# Mutating a nanobody against archaeal translation initiation factor 2 alpha

The target was translation initiation factor 2 subunit alpha (eif2a) from Pyrococcus abyssi.

Target sequence: AREYPEEGEFVVATVKRIHNYGAFLELDEYPGKEAFMHISEVASTWVRNIRDYLKEGQKVVAKVIRVDPRKGHIDLSLRRVTQQQRKAKLQEFKRAQKAENLLKLAAEKLGKDFETAWREVWVPLEEEWGEVYAAFEDAAKDGIDVLKGHVPDEWLPVLKEIIDNYVEVPTVTIDAEFEITVPKPNGVEIIKEALIRARDRANKEKDVEVKFTYLGAPRYRIDITAPDYYKAEEVLESIAEEILRVIKEAGGEATLLRKEK

Starting nanobody, numbered sequentially rather than by an antibody scheme: QVQLQESGGGLVQAGGSLRLSCAASGDIFSYFAMGWYRQAPGKEREFVALITSGGSTYYADSVKGRFTISRDNAKNTVYLQMNSLKPEDTAVYYCAADLSGYYWTGSPDEYDYWGQGTQVTVSS

Backbone model:
């Protein structure tokens, strides 16, 4: 919503015109704003031919190194952008574009223009979450009610539909190992049944996935995917408690081997 | 979530033509940038073509002039018309979708959804 970027900000820009001394770019995130990148800021190495580095129409991530709003001058640098900073900015920009496209679909379904969707949904969610896509992810994870009170109620059903269909729930995965022995002729079948039962019970929970992998007697790996680390650990503890109980009742032994936290 | 399904692959003699299709589920297709990639045995997945949500097209140098990407938003389908096929075009062709709607670098990790692939074999 700012008219000009801040010095030090990373921006997405599109190369418009290339000259021997530098290039002019449009700022994708600041409509109508043009910036300049001097040839000395294109790369950290000596640049003999600027066209070896920049193509008209190309999008780049650049750092804003100078802003003069009175004269409308904005200077950009590519050489001052690390690979990590470039990747982070690209991810941020792409997430914003995805959220915008989902909101456009929501507006279309409600018969509202996008300006109304921007004012009533985008602005409040950006203000509260810092990033609209993050609000959509929280709604996918915890339900649409997390948005209640932040956007008009009429948006909630359509946003729920769109978020449920197009926004993946962010998840984490942890792993651990069990050592399990049952000293009986049918011990392997007892272990198999215990693992399957625990896995199937845990997999009934929303957004939880449990897998066992046989590593060679007596070792079994468990992988737990869940919405956050607290839930993943809770599921692990529940599974461990069940497996230890069932195996001990069968005359065997089971131990959970914890890896680094 | 969104599912992509390729079709139209097969065996064709050199110089021939094939048209690949990729159907997308859901009602957000018009916002996708849609791409085609290919992978020959023992090689890395290679960019072939992309059409942005706005209709701009981009092609790998190896296919320019022979392949045409297009989209039909009413049918939620992207097409790859492949003419003047060569044995080196033999590969599994994958459809990919990027909800941001733009062309960035063409890297495979820029895409949100992928299809299962369809085999194209060009005999000499």
């Amino acid at each position: 919503a700012r008219e000009y970027p801040e010095e030090g900000e990373f921006v997405v820009a599109t190369v418009k015109r290339i000259h021997n001394y530098g290039a002019f770019l449009e700022l994708d995130e600041y409509p109508g704003k043009e910036a300049f990148m001097h040839i000395s800021e294109v790369a950290s190495t000596w640049v003999r031919n600027i066209r070896d580095y920049l193509k008209e129409g190309q999008k780049v991530v650049a750092k804003v190194i100078r802003v003069d709003p009175r004269k409308g001058h904005i200077d950009l640098s590519l050489r001052r952008v690390t690979q990590q900073q470039r990747k982070a900015k690209l991810q941020e920009f792409k997430r914003a574009q995805k959220a915008e496209n989902l909101l456009k679909l929501a507006a279309e379904k409600l018969g509202k223009d996008f300006e109304t969707a921007w004012r009533e949904v985008w602005v409040p969610l950006e203000e509260e979450w810092g990033e609209v896509y993050a609000a959509f992810e929280d709604a996918a994870k915890d339900g649409i009610d997390v948005l209640k009170g932040h956007v008009p109620d009429e948006w909630l059903p359509v946003l729920k539909e769109i978020i449920d269909n197009y926004v993946e729930v962010p998840t984490v995965t942890i792993d651990a190992e069990f050592e399990i022995t049952v000293p009986k002729p049918n011990g392997v079948e007892i272990i198999k049944e215990a693992l399957i039962r625990a896995r199937d019970r845990a997999n009934k929970e929303k957004d939880v996935e449990v897998k066992f992998t046989y590593l060679g007697a007596p070792r079994y790996r468990i992988d737990i995917t869940a919405p956050d680390y607290y839930k993943a650990e809770e599921v692990l503890e529940s599974i461990a408690e069940e497996i230890l109980r069932v195996i001990k009742e069968a005359g065997g032994e089971a131990t959970l081997l914890r890896k680094e936290k | 979530q969104v599912q992509l399904q390729e079709s139209g692959g097969g065996l064709v003699q050199a110089g021939g033509s094939l048209r690949l299709s990729c159907a997308a589920s859901g009602d957000i297709f018009s916002y996708f940038a849609m791409g085609w990639y290919r992978q020959a045995p023992g090689k890395e997945r290679e960019f072939v073509a992309l059409i942005t949500s706005g209709g701009s097209t981009y092609y790998a140098d190896s296919v320019k002039g022979r392949f045409t990407i297009s989209r039909d938003n009413a049918k939620n389908t992207v097409y790859l018309q492949m003419n003047s096929l060569k044995p080196e075009d033999t590969a599994v062709y994958y459809c990919a979708a990027d909800l941001s709607g733009y062309y960035w670098t063409g890297s495979p990790d820029e895409y949100d959804y992928w299809g299962q692939g369809t085999q194209v074999t060009v005999s000499s």

All structures and binding outcomes here were computed, not measured.

## Candidate 1: I28S + G101D

In the binder's CDR1, Ile28 lay against target Leu102, Leu105 and Tyr166, with a backbone hydrogen bond to the tyrosine. Gly101 in CDR3 had no stable contact. Scoring placed the pair level with the baseline in predicted binding, and neither mutation was kept.

Ser28 gave up the leucines but still packed against Tyr166 and hydrogen-bonded to it, while Asp101 only grazed target Asn101. New contacts elsewhere, including binder Phe32 against Tyr166, may have offset the lost hydrophobic surface.

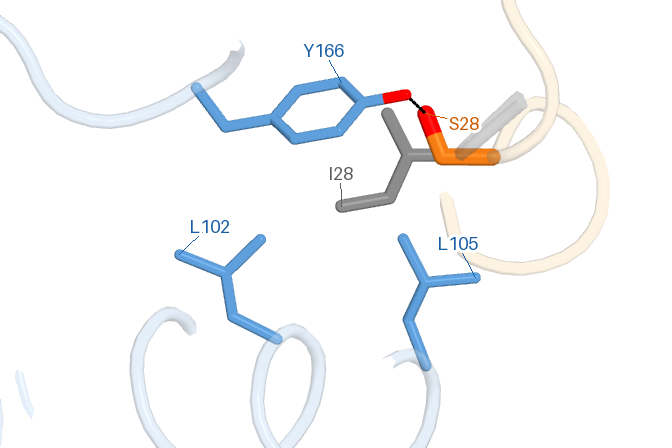
I28S, with the old side chain in gray, the new in orange, and target Leu102, Leu105 and Tyr166 in blue. Only one of the repeated predictions is pictured each time, with dashes for its possible hydrogen bonds; the text follows the consensus of the predictions, so the two can differ.

## Candidate 2: L50T + S53H

Neither Leu50 nor Ser53, both in CDR2, touched the target consistently. I'd call this pair a predicted winner for binding, and it became the baseline.

Thr50 and His53 made no lasting contact either, so the contacts did not explain the gain. An indirect effect on loop conformation was possible, but neither mutation could be credited alone.

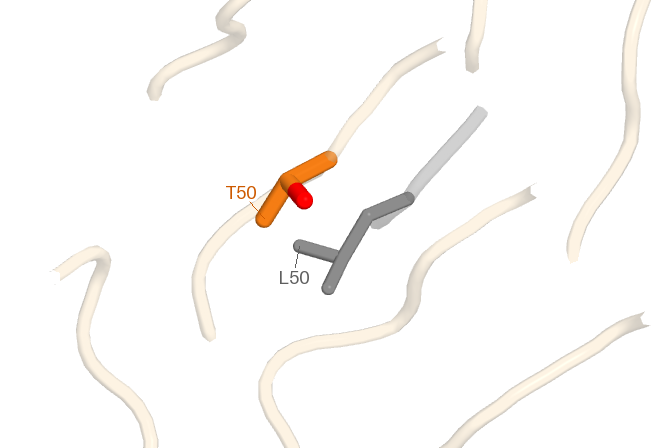
L50T, with no target residue near enough to be drawn.

## Candidate 3: Y59K + Y103N

Tyr59 in CDR2 brushed target Lys55. Tyr103 in CDR3 rested on target Gln58 and shared a main-chain hydrogen bond with target Lys59. In the model, the variant looked like a worse binder than the baseline and was dropped.

Neither new residue held a contact, and binder Trp104 lost target Val12. Binder Lys64 also came near target Lys55. Loosened CDR3 packing and charge repulsion were both plausible causes.

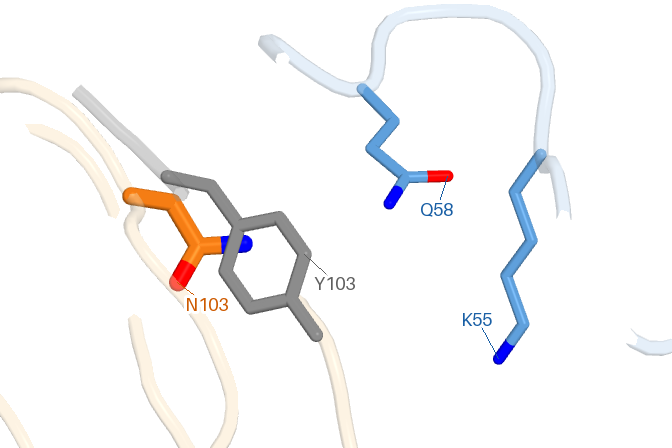
Y103N beside target Lys55 and Gln58.

## Candidate 4: I28F + S100Q

Binder Ile28 sat against target Leu105 and Tyr166, and Ser100 in CDR3 against the target helix at Lys94 and Gln97. Carrying these mutations, the nanobody was predicted to bind far worse than the baseline, which stayed in place.

The complex could not be modelled with confidence, leaving no new contacts to interpret. Both mutations enlarged side chains already touching the target, so crowding at either position was a reasonable guess.

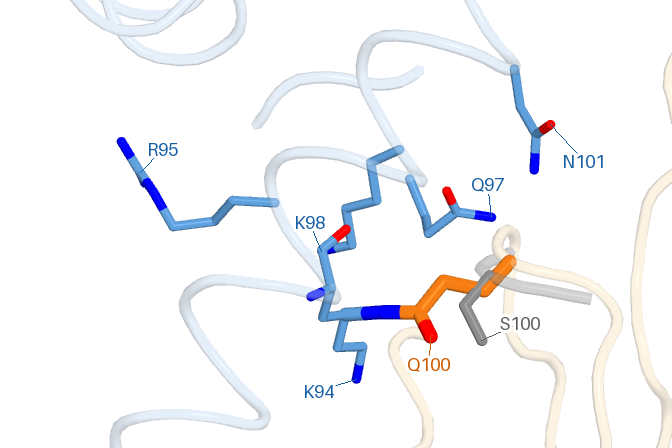
S100Q among target Lys94, Arg95, Gln97, Lys98 and Asn101.

## Candidate 5: S30R + H53S

Ser30 in CDR1 and His53 in CDR2 had no regular partners on the target. Predicted binding came out level with the baseline, and the pair was set aside.

Arg30 formed a salt bridge with target Glu108, while Ser53 stayed free. Meanwhile, binder Tyr103 lost its hold on target Gln58 and Lys59. That loss may have cancelled the gain, or the bridge may have been worth little, as is common when water competes for both charges.

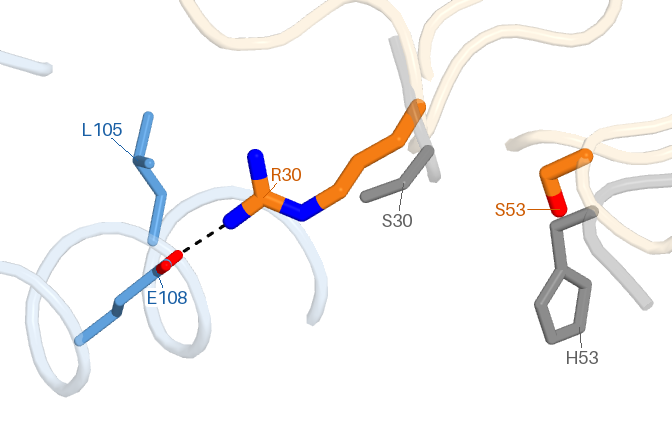
S30R + H53S, shown with target Leu105 and Glu108.

## Candidate 6: I28L + H53S

Binder Ile28 contacted target Leu105 and Tyr166, whereas His53 had no steady partner. On the prediction, I'd count this pair a winner, and it was carried forward.

Leu28 kept Tyr166 and exchanged target Leu105 for Leu102, and Ser53 remained unengaged. In CDR3, Tyr102 gained target Phe93 and Asp112 bridged to target Lys94, although some other packing was lost. Leucine's different branching may have reseated the loops, but it was not tested alone. The result also suggested that His53 was dispensable.

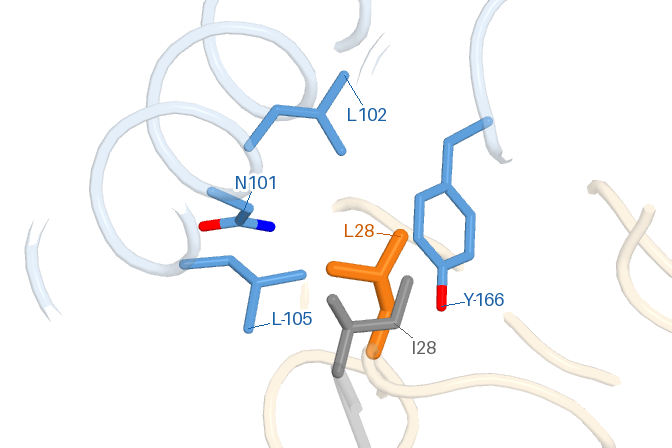
I28L among target Asn101, Leu102, Leu105 and Tyr166.

## Candidate 7: L28I + S30R + T105E

Binder Leu28 lay on target Leu102 and Tyr166, Ser30 was free, and Thr105 in CDR3 skimmed target Gln58 and Arg86. The modelled variant looked like neither a better nor a worse binder than the baseline and was not retained.

The nanobody shifted on the target. Ile28 returned to Leu105 while keeping Tyr166, Arg30 paired with target Glu108, and Glu105 made a backbone hydrogen bond with Arg86. Binder Tyr103 again let go of target Gln58 and Lys59, so gains and losses probably balanced.

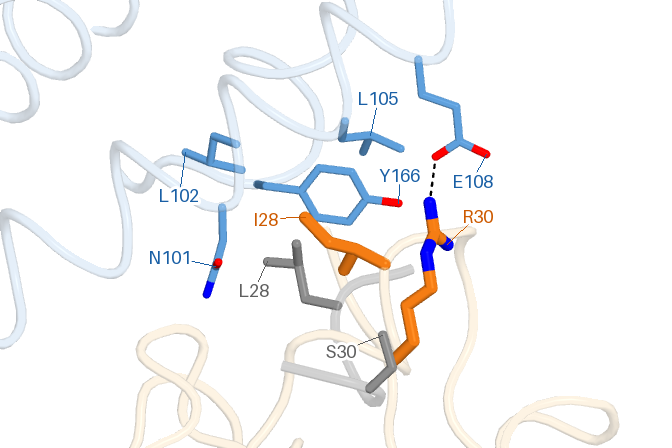
L28I + S30R with target Asn101, Leu102, Leu105, Glu108 and Tyr166.

## Candidate 8: Y103W + W104F

Binder Tyr103 touched target Lys55 and Gln58 and bonded to the main chain of Lys59. Its neighbor Trp104 covered target Val12, Lys59, Val60, Leu90 and Phe93, with a backbone hydrogen bond to Gln58. With both aromatics replaced, the nanobody was expected to bind worse than the baseline, and the pair was rejected.

Trp103 scarcely reached Lys59. Phe104 occupied much the same hydrophobic patch, trading target Val60 for Lys94, but the backbone hydrogen bonds at both positions disappeared. Binder Glu110 also lost its links to target Arg86 and Lys94. These polar losses may have outweighed the new contacts.

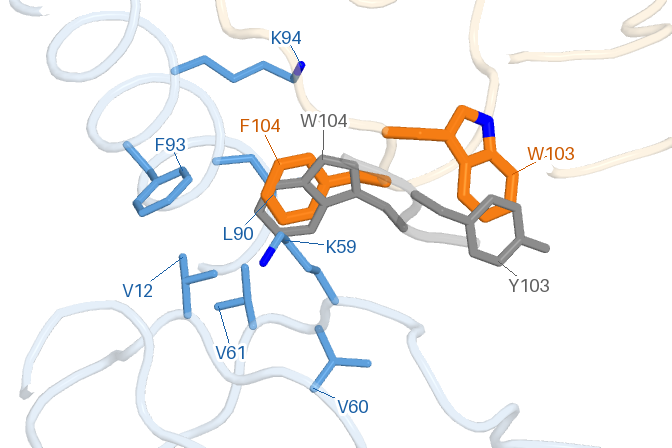
Y103W + W104F with target Val12, Lys59, Val60, Val61, Leu90, Phe93 and Lys94.

## Candidate 9: Y31Q

Tyr31 in CDR1 lay along the target helix at Asn101 and Lys104. Scoring put this mutation far below the baseline in predicted binding, so the tyrosine stayed.

Gln31 still touched Asn101 and even hydrogen-bonded to it, but no longer reached Lys104. Binder Leu28 and Tyr102 also came away from target Leu102 and Phe93, respectively. The broad, rigid ring probably provided a seat on the helix that a flexible amide could not replace.

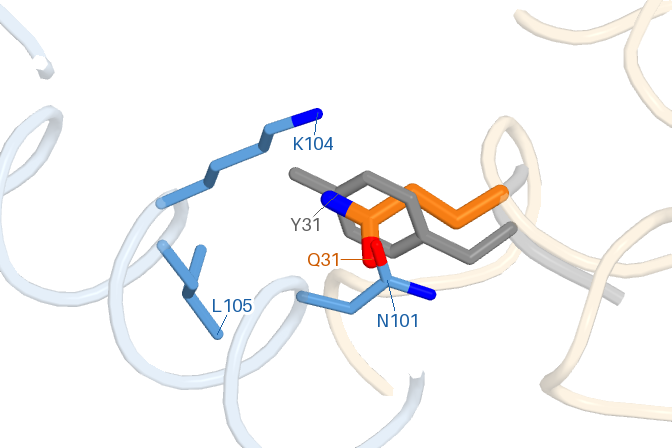
Y31Q beside target Asn101, Lys104 and Leu105.

## Candidate 10: L28I + T105E

Binder Leu28 rested on target Leu102 and Tyr166, while Thr105 made only glancing contact with target Gln58 and Arg86. I'd call the pair neutral for predicted binding, and the baseline was unchanged.

Ile28 packed against target Leu105 and Tyr166. Glu105 gained a salt bridge with target Lys55 and a backbone hydrogen bond with Arg86. An acid suited these basic neighbors, but binder Asp27 lost Leu105 and approached target Glu161, perhaps cancelling the benefit.

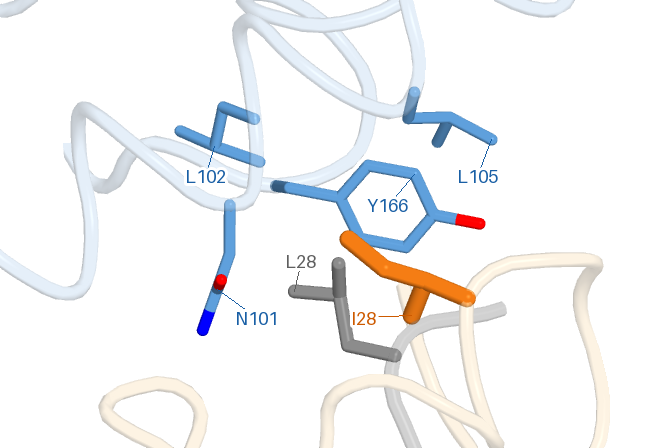
L28I among target Asn101, Leu102, Leu105 and Tyr166.

## Candidate 11: L28I + Y103W + W104F + T105E

Binder Leu28 contacted target Leu102 and Tyr166. In CDR3, Tyr103 engaged target Lys55, Gln58 and Lys59, Trp104 covered the patch around target Val12, Leu90 and Phe93, and Thr105 grazed target Gln58 and Arg86. This variant looked like a better binder in the prediction and became the baseline.

The binding pose moved. Ile28 sat on target Leu105 and Tyr166, Trp103 had no persistent contact, Phe104 filled the hydrophobic patch, and Glu105 made a backbone hydrogen bond with Arg86. Binder Leu99 gained target Leu102, Tyr102 gained target Gln97, and Asp112 bridged to target Lys98.

On the same baseline, the aromatic pair had been harmful and L28I + T105E neutral. Their effects therefore did not simply add, perhaps because only the combination let CDR3 settle favorably against the helix.

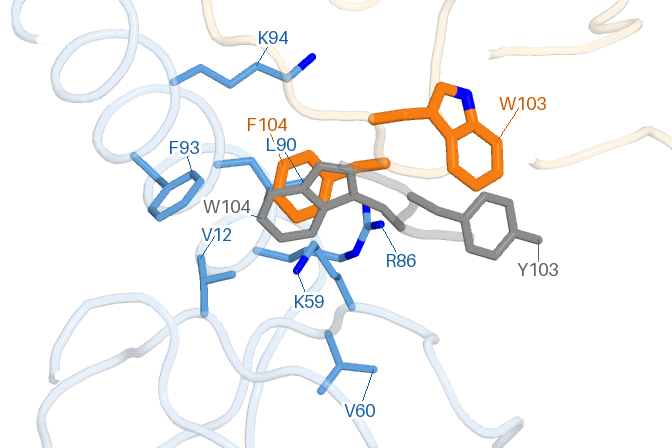
Y103W + W104F with target Val12, Lys59, Val60, Arg86, Leu90, Phe93 and Lys94.

## Candidate 12: T50A + S107T

Thr50 in CDR2 and Ser107 in CDR3 both lacked stable target contacts. Carrying the pair, the nanobody was predicted to bind like the baseline, and neither mutation was adopted.

Ala50 stayed out of contact, Thr107 just brushed target Arg86 and Leu90, and binder Tyr58 gained a hydrogen bond to the backbone of target Gly57. These additions were apparently too peripheral to matter.

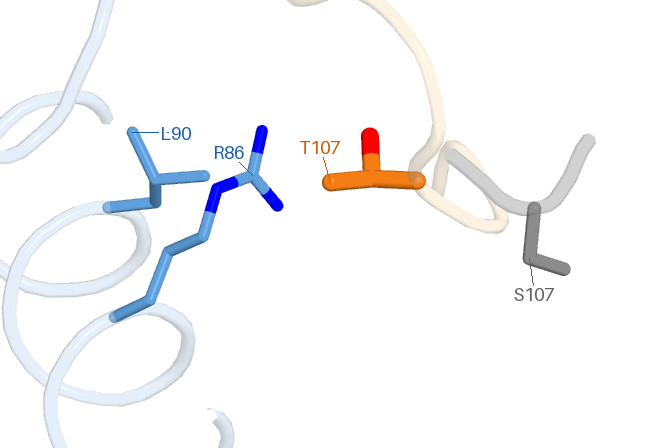
S107T near target Arg86 and Leu90, with the old binder superimposed on the new pose.

## Candidate 13: S30R + G35H

Neither Ser30 nor Gly35 in CDR1 engaged the target steadily. Computed binding placed the pair alongside the baseline, which was retained.

Arg30 again bridged to target Glu108, and His35 found no partner. No contacts were lost elsewhere this time, strengthening the suspicion that the bridge added little, although a hidden cost from His35 remained possible.

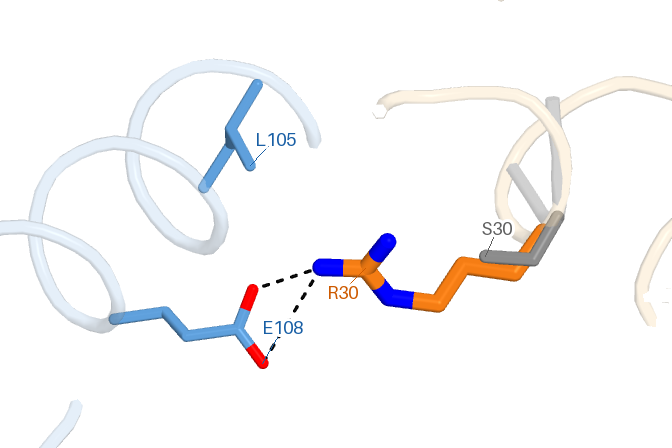
S30R beside target Leu105 and Glu108.

## Candidate 14: D112Y

Asp112 in CDR3 lay against target Lys98 and formed a salt bridge with it. I'd call D112Y a loser for predicted binding, and the aspartate was kept.

Tyr112 left Lys98 and leaned on target Glu168 instead. Binder Glu105 exchanged its backbone hydrogen bond with target Arg86 for a salt bridge. Neither change seemed to repay the loss of a negative charge beside the lysine-rich helix.

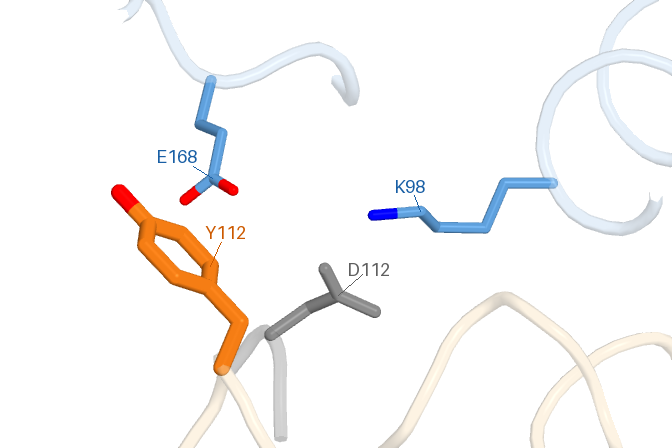
D112Y with target Lys98 and Glu168.

## The final design and what the target favored

The best design was candidate 11, predicted to bind far better than the starting nanobody. Its net mutations were L50T + Y103W + W104F + T105E.

Final sequence: QVQLQESGGGLVQAGGSLRLSCAASGDIFSYFAMGWYRQAPGKEREFVATITSGGSTYYADSVKGRFTISRDNAKNTVYLQMNSLKPEDTAVYYCAADLSGYWFEGSPDEYDYWGQGTQVTVSS

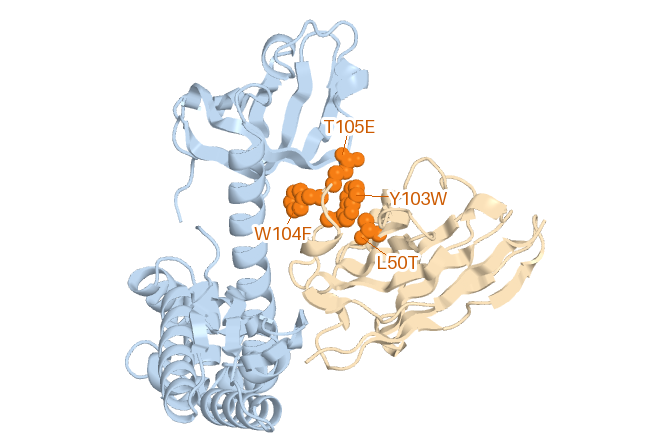
The final complex, with the target in pale blue, the binder in pale orange, and side chains that differ from the start as orange spheres.

The predictions favored a binder that combined hydrophobic packing with acids facing the target's lysines. In CDR1, that meant isoleucine or leucine at position 28 against target Tyr166 and a neighboring leucine, although serine was tolerated alongside G101D. The clearest preference was for Tyr31 against target Asn101 and Lys104.

In CDR3, the models favored an aromatic at position 104 on target Val12, Leu90 and Phe93, and aspartate at 112 facing target Lys98. Phe104 and Trp103 paid off only in company with Ile28 and Glu105. Binder Leu99 and Tyr102 packed along the helix, while Asp27 and Asp98 paired with target Lys109 and Lys94, respectively, but these positions were never varied.

The predictions argued against trading the Tyr31 ring for glutamine, replacing Asp112 with tyrosine, enlarging positions 28 and 100 together, and combining Y59K with Y103N. An extra salt bridge from binder position 30 brought no evident benefit in any combination tried.